Fitting an antibody to a DUF982 domain protein

How does an antibody grip a surface that mixes charged side chains, small hydrophobic patches and exposed backbone? Charges need partners, hydrophobic groups need a close fit, and a hydrogen bond has to compete with water. That is the problem posed by this site on a DUF982 domain-containing protein from Brucellaceae. All structures and binding effects here are a computer model's estimates, and none has been measured.

The target sequence: MPFRGNKYQGTYAPEDLRVLQVAYNRCCAVLDRCPTTHEDKEILARAIIRTYVSGAHDPDKIAEIVAKLELARV

The starting antibody Fv: VH: EVQLQESGAELVRPGTSVKMSCKAAGYTFTDYVMGWVKQRPGHGLEWIGDILPENGVTNYNEKFKGKATLTADTSSSTAYMQLSSLTSEDSALYYCARGLDDTTRYYGYWGQGTLVTVSA VL: DIVMTQSPASLSASVGETVTITCRASENIYNQLTWYQQKQGKSPQLLVYNANNLAEGVPSRFSGSGSGTQFSLKINSLQPEDFGSYYCQHYGSSLRTFGTGTKLEIK

The two are predicted to dock like this:
Amino acid sequence: MPFRGNKYQGTYAPEDLRVLQVAYNRCCAVLDRCPTTHEDKEILARAIIRTYVSGAHDPDKIAEIVAKLELARV
Amino acid sequence: EVQLQESGAELVRPGTSVKMSCKAAGYTFTDYVMGWVKQRPGHGLEWIGDILPENGVTNYNEKFKGKATLTADTSSSTAYMQLSSLTSEDSALYYCARGLDDTTRYYGYWGQGTLVTVSA
Amino acid sequence: DIVMTQSPASLSASVGETVTITCRASENIYNQLTWYQQKQGKSPQLLVYNANNLAEGVPSRFSGSGSGTQFSLKINSLQPEDFGSYYCQHYGSSLRTFGTGTKLEIK
Repeated sequence: MPFRGNKYQGTYAPEDLRVLQVAYNRCCAVLDRCPTTHEDKEILARAIIRTYVSGAHDPDKIAEIVAKLELARV
Repeated sequence: EVQLQESGAELVRPGTSVKMSCKAAGYTFTDYVMGWVKQRPGHGLEWIGDILPENGVTNYNEKFKGKATLTADTSSSTAYMQLSSLTSEDSALYYCARGLDDTTRYYGYWGQGTLVTVSA
Repeated sequence: DIVMTQSPASLSASVGETVTITCRASENIYNQLTWYQQKQGKSPQLLVYNANNLAEGVPSRFSGSGSGTQFSLKINSLQPEDFGSYYCQHYGSSLRTFGTGTKLEIK
């Protein structure tokens, strides 16, 4: 799971990490991807994070935004 | 090398609007948050808001909602800030700043600033 | 809304001295604190992130410490190039709040 490394634990409060994890899992579900094994999991996680830090905090909204952009790239 | 080049100084009248730019180079413009910061002499630094260019998501300081509008043009790698209904309180130096990396919430790179002077 | 208060507001010191600047948050901000240095007429520059990590290229005479509500920036063996203003910044989920600033003058 992407949000468990030392990089994130020191940078984000526990509530932030919970929102990010929910958003990531929901985005993977929309994209029909395995959240732990997909080759682009880190790229997707970074997209989730930067959407969060720029102002979107509802995990469903974040997942929708990121999934839409990811589907448009493919 | 990351470069942020802001537009030139502005002398404007009260009640009008001004739009300034921040042209980015040396990185993938879409993937990094761009923030905007106000500095008045003797008042320190004040955060205005952030934008993520890839999706247009913004986050504003409540004090600047309705005052500042952040936009980005991905084809030109340029972020914009528009200030509306200008008053003398808006006379300041305005910086654009990019996150240290694509997931950080603090600024690693800063433009040189755009001076705005609001004068009757 | 988080208030970030720095002390002292201004400070004079001689080259070679050790100085400490403090930043107090009105509520727990964990380690979500950054220090910036702004030299006269220049843009701010990142100095310390996550309370105690030096940014790349920052001399080891700078160190950050603290967590929760009390934070410090320490400058050992002050150099002429260290004068200017120092700002702490909290970065939360929604807000970016700068401290009130500390002006460091070299005697």

HC and LC mark the antibody's heavy and light chains, each numbered sequentially, and residues without either prefix belong to the target. Each variant is built on, and compared with, the best design so far, called the incumbent.

Q: What do HC D102→W and LC S93→T do together? HC D102, in CDR-H3, forms salt bridges with R46 and R50. LC S93, in CDR-L3, rests against Y52 and makes a backbone hydrogen bond with H57.

A: Computed binding goes down sharply, and the model cannot place the antibody with confidence. Swapping a carboxylate that serves two arginines for a bulky, neutral ring is a likely cause, though the edits are not separated.

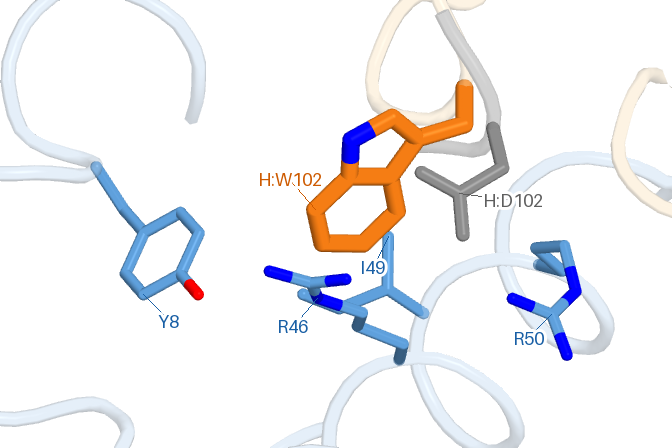
HC D102→W with target Y8, R46, I49 and R50, showing the old side chain in gray, the new one in orange and target residues in blue. Here and below, any dashes link polar atoms that lie close in one sampled model; some don't hold up in repeat predictions, and the text doesn't count them.

Q: What about HC V33→L, HC E54→M and HC V57→Q? HC V33, in CDR-H1, touches S54. In CDR-H2, HC E54 pairs with R50 and touches L69, while HC V57 lies across S54, G55 and A56.

A: This is expected to be a much weaker binder, again with no reliable binding geometry. Removing a salt bridge while enlarging two close-fitting valines may be too much at once.

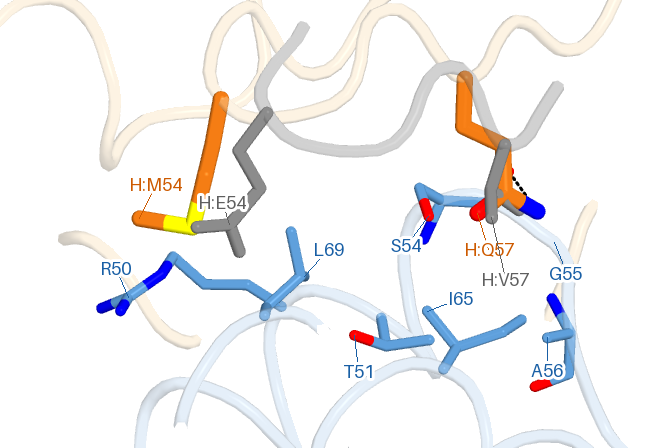
HC V57→Q and HC E54→M with target R50, S54, G55, A56 and L69.

Q: How does HC D31→Q fare? This CDR-H1 aspartate lies against R50 and forms a salt bridge with it.

A: The predicted effect is positive, and the variant becomes the incumbent. Glutamine keeps the packing but gives up the charge pair. R50 already has HC E54 and HC D102 as partners, so a third acid may add more repulsion than attraction.

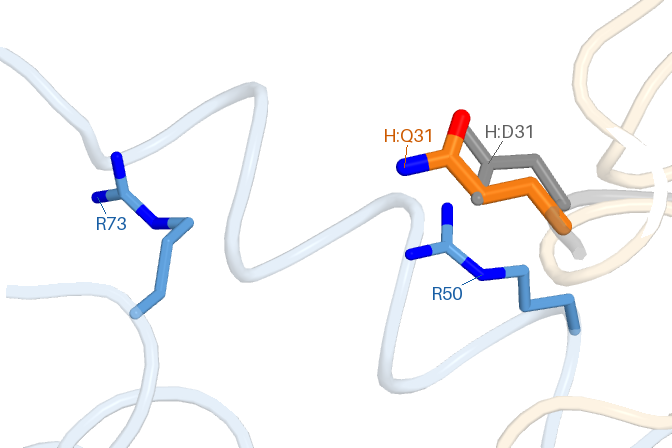
HC D31→Q with target R50 and R73.

Q: What happens with HC V57→I, one carbon more on the side chain covering S54, G55 and A56?

A: Computed binding goes down. Of those three, isoleucine touches only S54, and nearby HC N55 loses its contacts with T51 and I65. New hydrogen bonds to the backbone of S54 and G10 apparently do not compensate. In this setting, the larger group may shift how CDR-H2 sits.

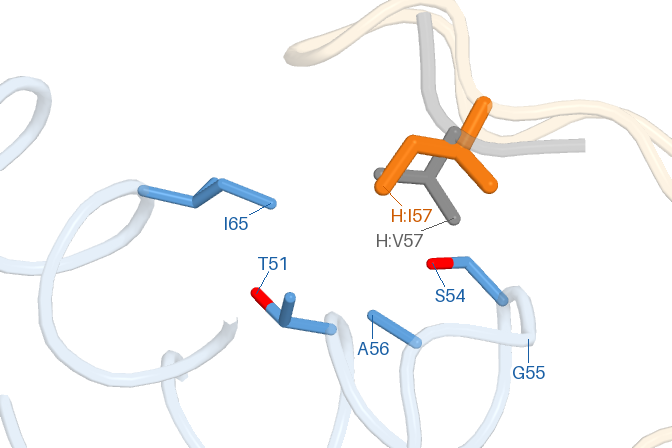
HC V57→I with target T51, S54, G55, A56 and I65.

Q: And HC N59→P with HC G99→F? HC N59, in CDR-H2, touches G55 and makes a backbone-to-backbone hydrogen bond with S54. HC G99, in CDR-H3, has no lasting target contact.

A: The pair is expected to give a stronger binder, and both edits are carried forward. Proline sits against S54, phenylalanine reaches V53, and HC D102 gains packing against R50. Hydrogen bonds to S54, T51 and T11 are lost, so added nonpolar contact and stiffer loops may outweigh them. Neither edit can be credited alone.

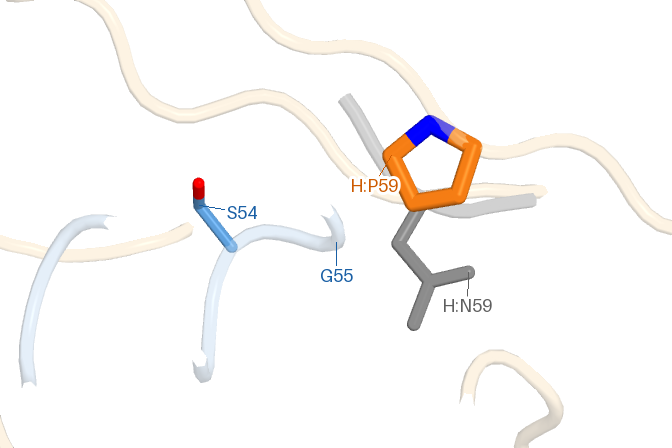
HC N59→P with target S54 and G55.

Q: What comes of LC Y30→K and LC S94→T? LC Y30, in CDR-L1, leans on A13 and P14, and LC S94, in CDR-L3, only grazes H57.

A: The predicted effect is negative. Threonine gains contact with G55 and H57, but lysine hardly reaches A13, and LC Q32 loses a hydrogen bond to D16. A flat ring probably covers this small nonpolar patch better than a flexible, charged chain.

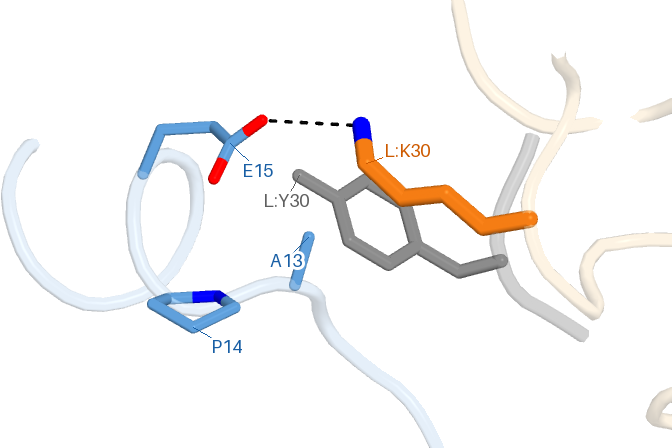
LC Y30→K with target A13, P14 and E15.

Q: What does HC F99→M do where the ring rests on V53?

A: It is expected to make a weaker binder. Methionine only brushes V53, and packing against R50 passes from HC D102 to HC E54, while HC V33 and HC R105 gain contacts. A more flexible side chain may support CDR-H3 less well, but the contacts do not settle the cause.

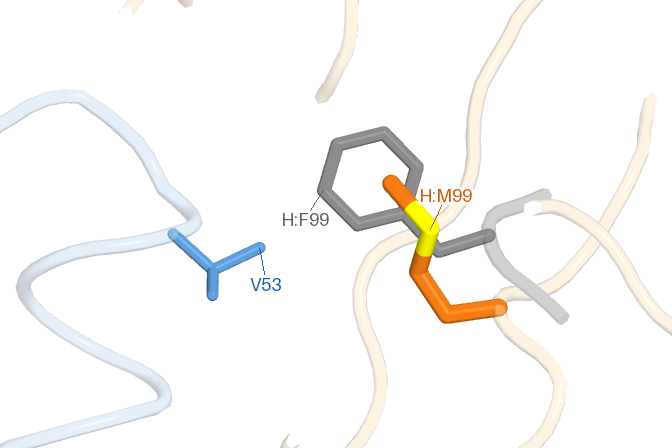
HC F99→M with target V53.

Q: How about HC R105→M? This CDR-H3 arginine forms a salt bridge with D16 and touches V53.

A: Computed binding is essentially unchanged, and the incumbent stays. Methionine loses the salt bridge but lies against both Y12 and V53. Hydrophobic contact seems able to stand in for the charge pair here.

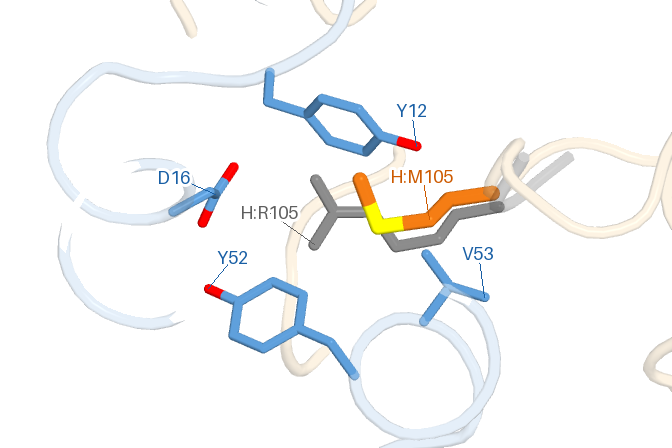
HC R105→M with target Y12, D16, Y52 and V53.

Q: What does HC V57→Q do on its own, replacing the valine over S54, G55 and A56?

A: Computed binding goes down. Glutamine keeps only the S54 contact and gains no hydrogen bond. A long polar side chain seems a poor cover for the small residues of this turn.

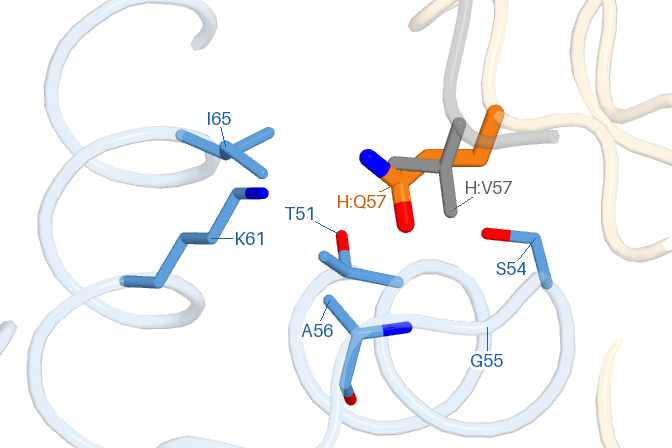
HC V57→Q with target S54, G55, A56, K61 and I65.

Q: What follows from HC L52→N and HC D102→G? HC L52, in CDR-H2, nestles against R50 and S54, and HC D102 bridges R46 and R50.

A: The predicted effect is strongly negative, with no dependable placement of the antibody. Both variants that remove HC D102 now share this fate, which suggests that the acid anchors the interface, though each includes a second edit.

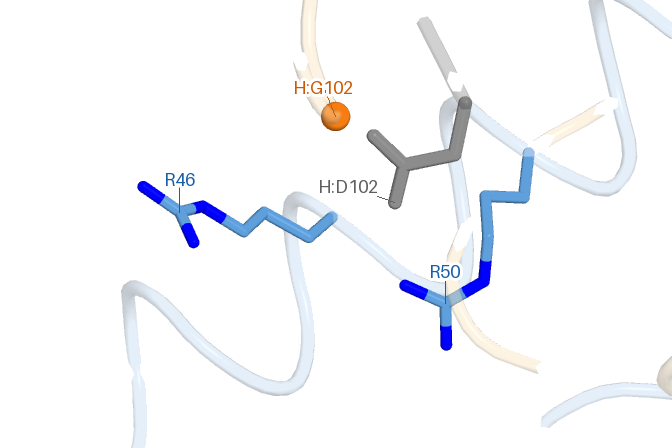
HC D102→G with target R46 and R50.

Q: What about combining HC V57→I, HC F99→L and HC D101→E? HC V57 covers S54 through A56, HC F99 touches V53, and HC D101, in CDR-H3, makes no steady target contact.

A: This is expected to be a stronger binder, and all three edits join the incumbent. Isoleucine now touches G55 as well as S54, leucine only skims V53, and glutamate has no lasting partner. HC N55 trades its I65 contact for a hydrogen bond to S54, HC R105 reaches T11, and LC R96 loses its bond to the V53 backbone.

The contacts do not single out a cause. Since the same isoleucine lowered computed binding earlier, either its surroundings now suit it or the other edits outweigh its cost.

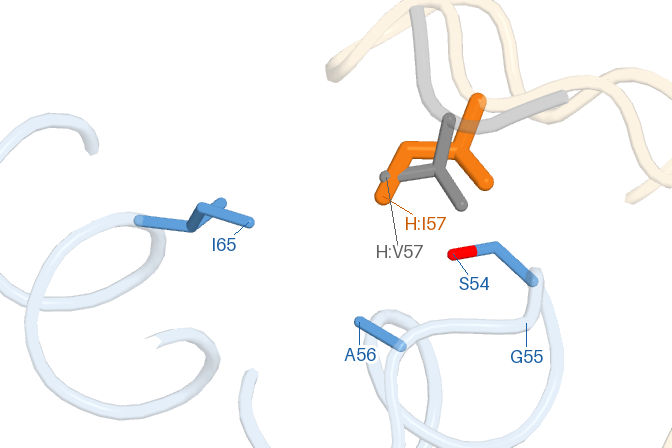
HC V57→I with target S54, G55, A56 and I65.

Q: What is the effect of LC S93→K, where the serine now makes only glancing contact with H57?

A: Predicted binding holds level, and the edit is not kept. Lysine does settle against H57, but that extra contact, probably still exposed to water, seems worth little.

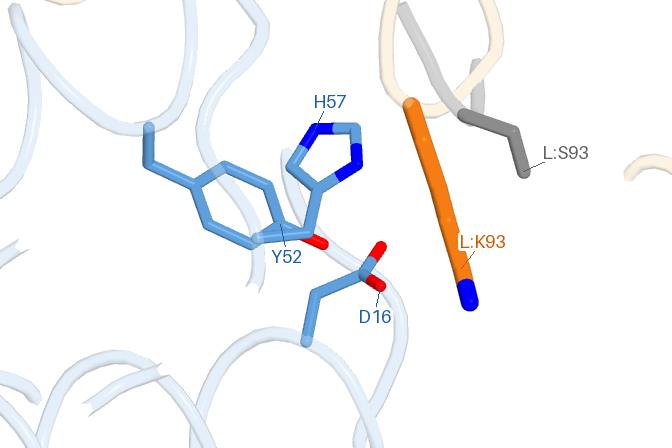
LC S93→K with target D16, Y52 and H57.

Q: What happens with HC E54→S, at the glutamate that pairs with R50 and touches L69?

A: Computed binding goes down. Serine holds on to neither residue, and gains elsewhere at V53, P14 and H57 do not make up for it. Unlike the acid at HC 31, this one appears useful, perhaps for both its charge and its reach.

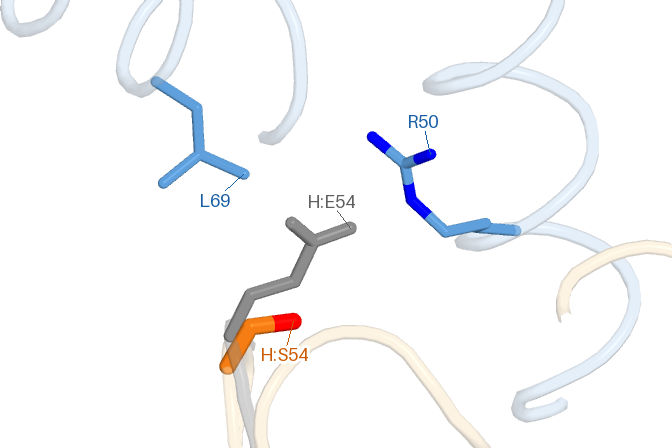
HC E54→S with target R50 and L69.

Q: How do HC E54→Y, HC T103→D and LC N31→Y fare together? HC E54 contacts R50 and L69. HC T103, in CDR-H3, touches R46 and I49 and makes a backbone hydrogen bond with Y12. LC N31, in CDR-L1, hydrogen-bonds to the G10 backbone.

A: The variant is expected to be a far weaker binder. HC Y54 keeps L69 but loses the R50 salt bridge, and LC Y31 loses the bond to G10. HC D103 keeps the threonine's contacts and adds salt bridges with K7 and R46. The two losses may dominate, or a charge beside hydrophobic I49 may carry its own cost.

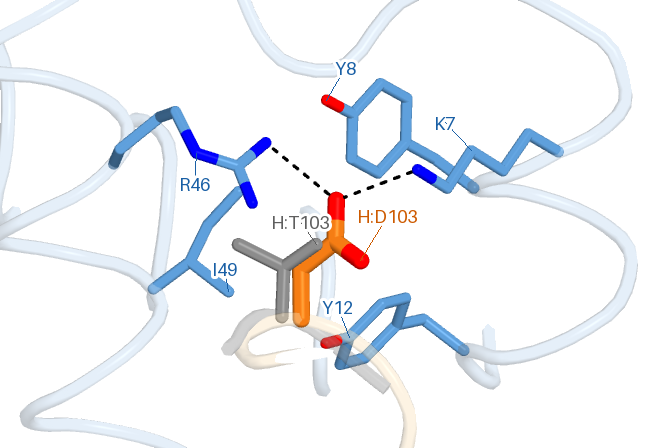
HC T103→D with target K7, Y12, R46 and I49.

Q: And HC L99→W, HC T103→S and LC Q32→H? HC L99 skims V53, HC T103 contacts Y12, R46 and I49, and LC Q32, in CDR-L1, lightly touches T11, Y12, A13 and D16.

A: Computed binding drops steeply. Tryptophan presses on V53, and histidine lies along T11 through A13, hydrogen-bonding to the T11 backbone. Serine keeps Y12 and I49 but loses R46. The contacts alone do not explain so large a fall; crowding by the two rings or the loss of threonine's methyl group could contribute.

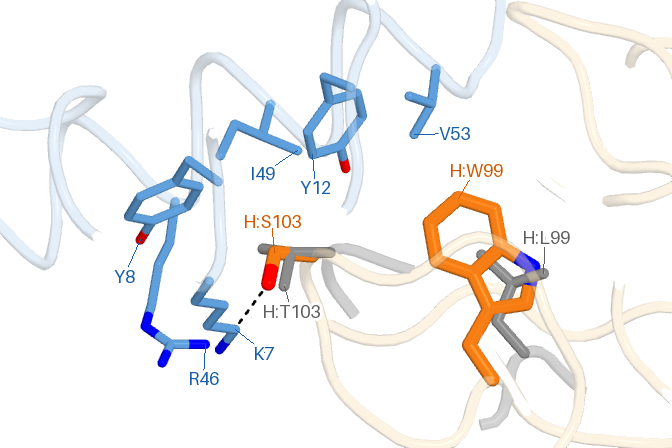
HC T103→S and HC L99→W with target Y12, R46, I49 and V53.

Q: What do HC L52→Q, LC Y91→L and LC S93→N do? HC L52 sits against R50 and S54. In CDR-L3, LC Y91 grazes T11 and LC S93 grazes H57.

A: The predicted effect is neutral, so the incumbent remains. Asparagine hydrogen-bonds with Y52 and, through backbone, with H57. Meanwhile HC Q52 keeps only S54, LC L91 has no steady contact, and HC Q31 and HC R105 lose packing. Gains and losses plausibly cancel.

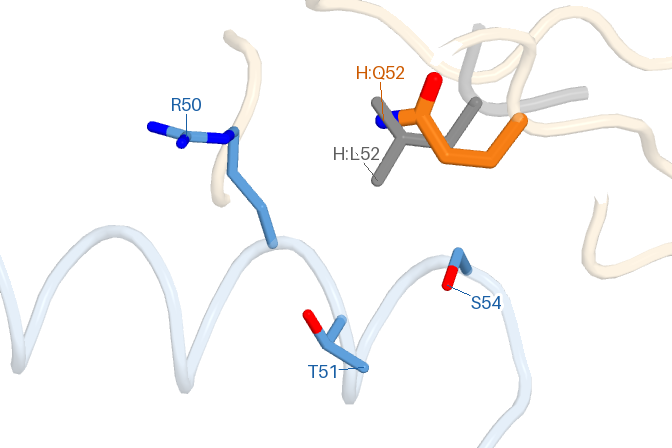
HC L52→Q with target R50, T51 and S54.

Q: What does HC P59→S do, where the proline rests against S54?

A: Computed binding goes down. Serine makes a hydrogen bond to the S54 backbone, but HC N55 loses its own bond to that residue. Proline's nonpolar, rigid ring may hold CDR-H2 in a better position.

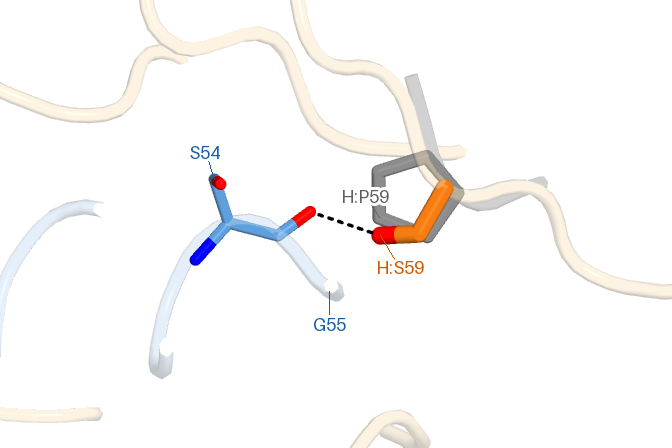
HC P59→S with target S54 and G55.

The best design overall carries HC D31→Q, HC V57→I, HC N59→P, HC G99→L and HC D101→E, with the light chain unchanged. It is expected to be a much stronger binder than the start, although its modelled interface is only moderately confident.

Its sequence: VH: EVQLQESGAELVRPGTSVKMSCKAAGYTFTQYVMGWVKQRPGHGLEWIGDILPENGITPYNEKFKGKATLTADTSSSTAYMQLSSLTSEDSALYYCARLLEDTTRYYGYWGQGTLVTVSA VL: DIVMTQSPASLSASVGETVTITCRASENIYNQLTWYQQKQGKSPQLLVYNANNLAEGVPSRFSGSGSGTQFSLKINSLQPEDFGSYYCQHYGSSLRTFGTGTKLEIK

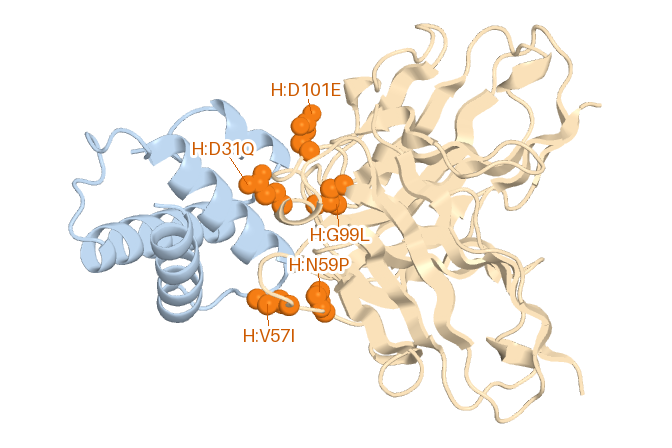
The whole final complex, with the target in pale blue, the binder in pale orange and side chains that differ from the start as orange spheres.

So what does this target want? At R46 and R50, the predictions favor well-placed acids, HC D102 and HC E54, with neutral glutamine at HC 31. Along V53, S54 and G55 they favor nonpolar side chains: proline at HC 59, and isoleucine at HC 57 with leucine at HC 99, the latter two supported only in combination with HC E101. HC L52 packs against both regions.

From G10 to D16, the favored design keeps HC T103 bonded to Y12, LC N31 bonded to G10 and the LC Y30 ring on A13, though these were only changed alongside other edits. HC 105 accepts arginine or methionine, and LC 93 tolerates lysine. The predictions argue against removing the acids at HC 54 or HC 102, against glutamine at HC 57, serine at HC 59 or methionine at HC 99, and against assuming that one more salt bridge or hydrogen bond makes a better design.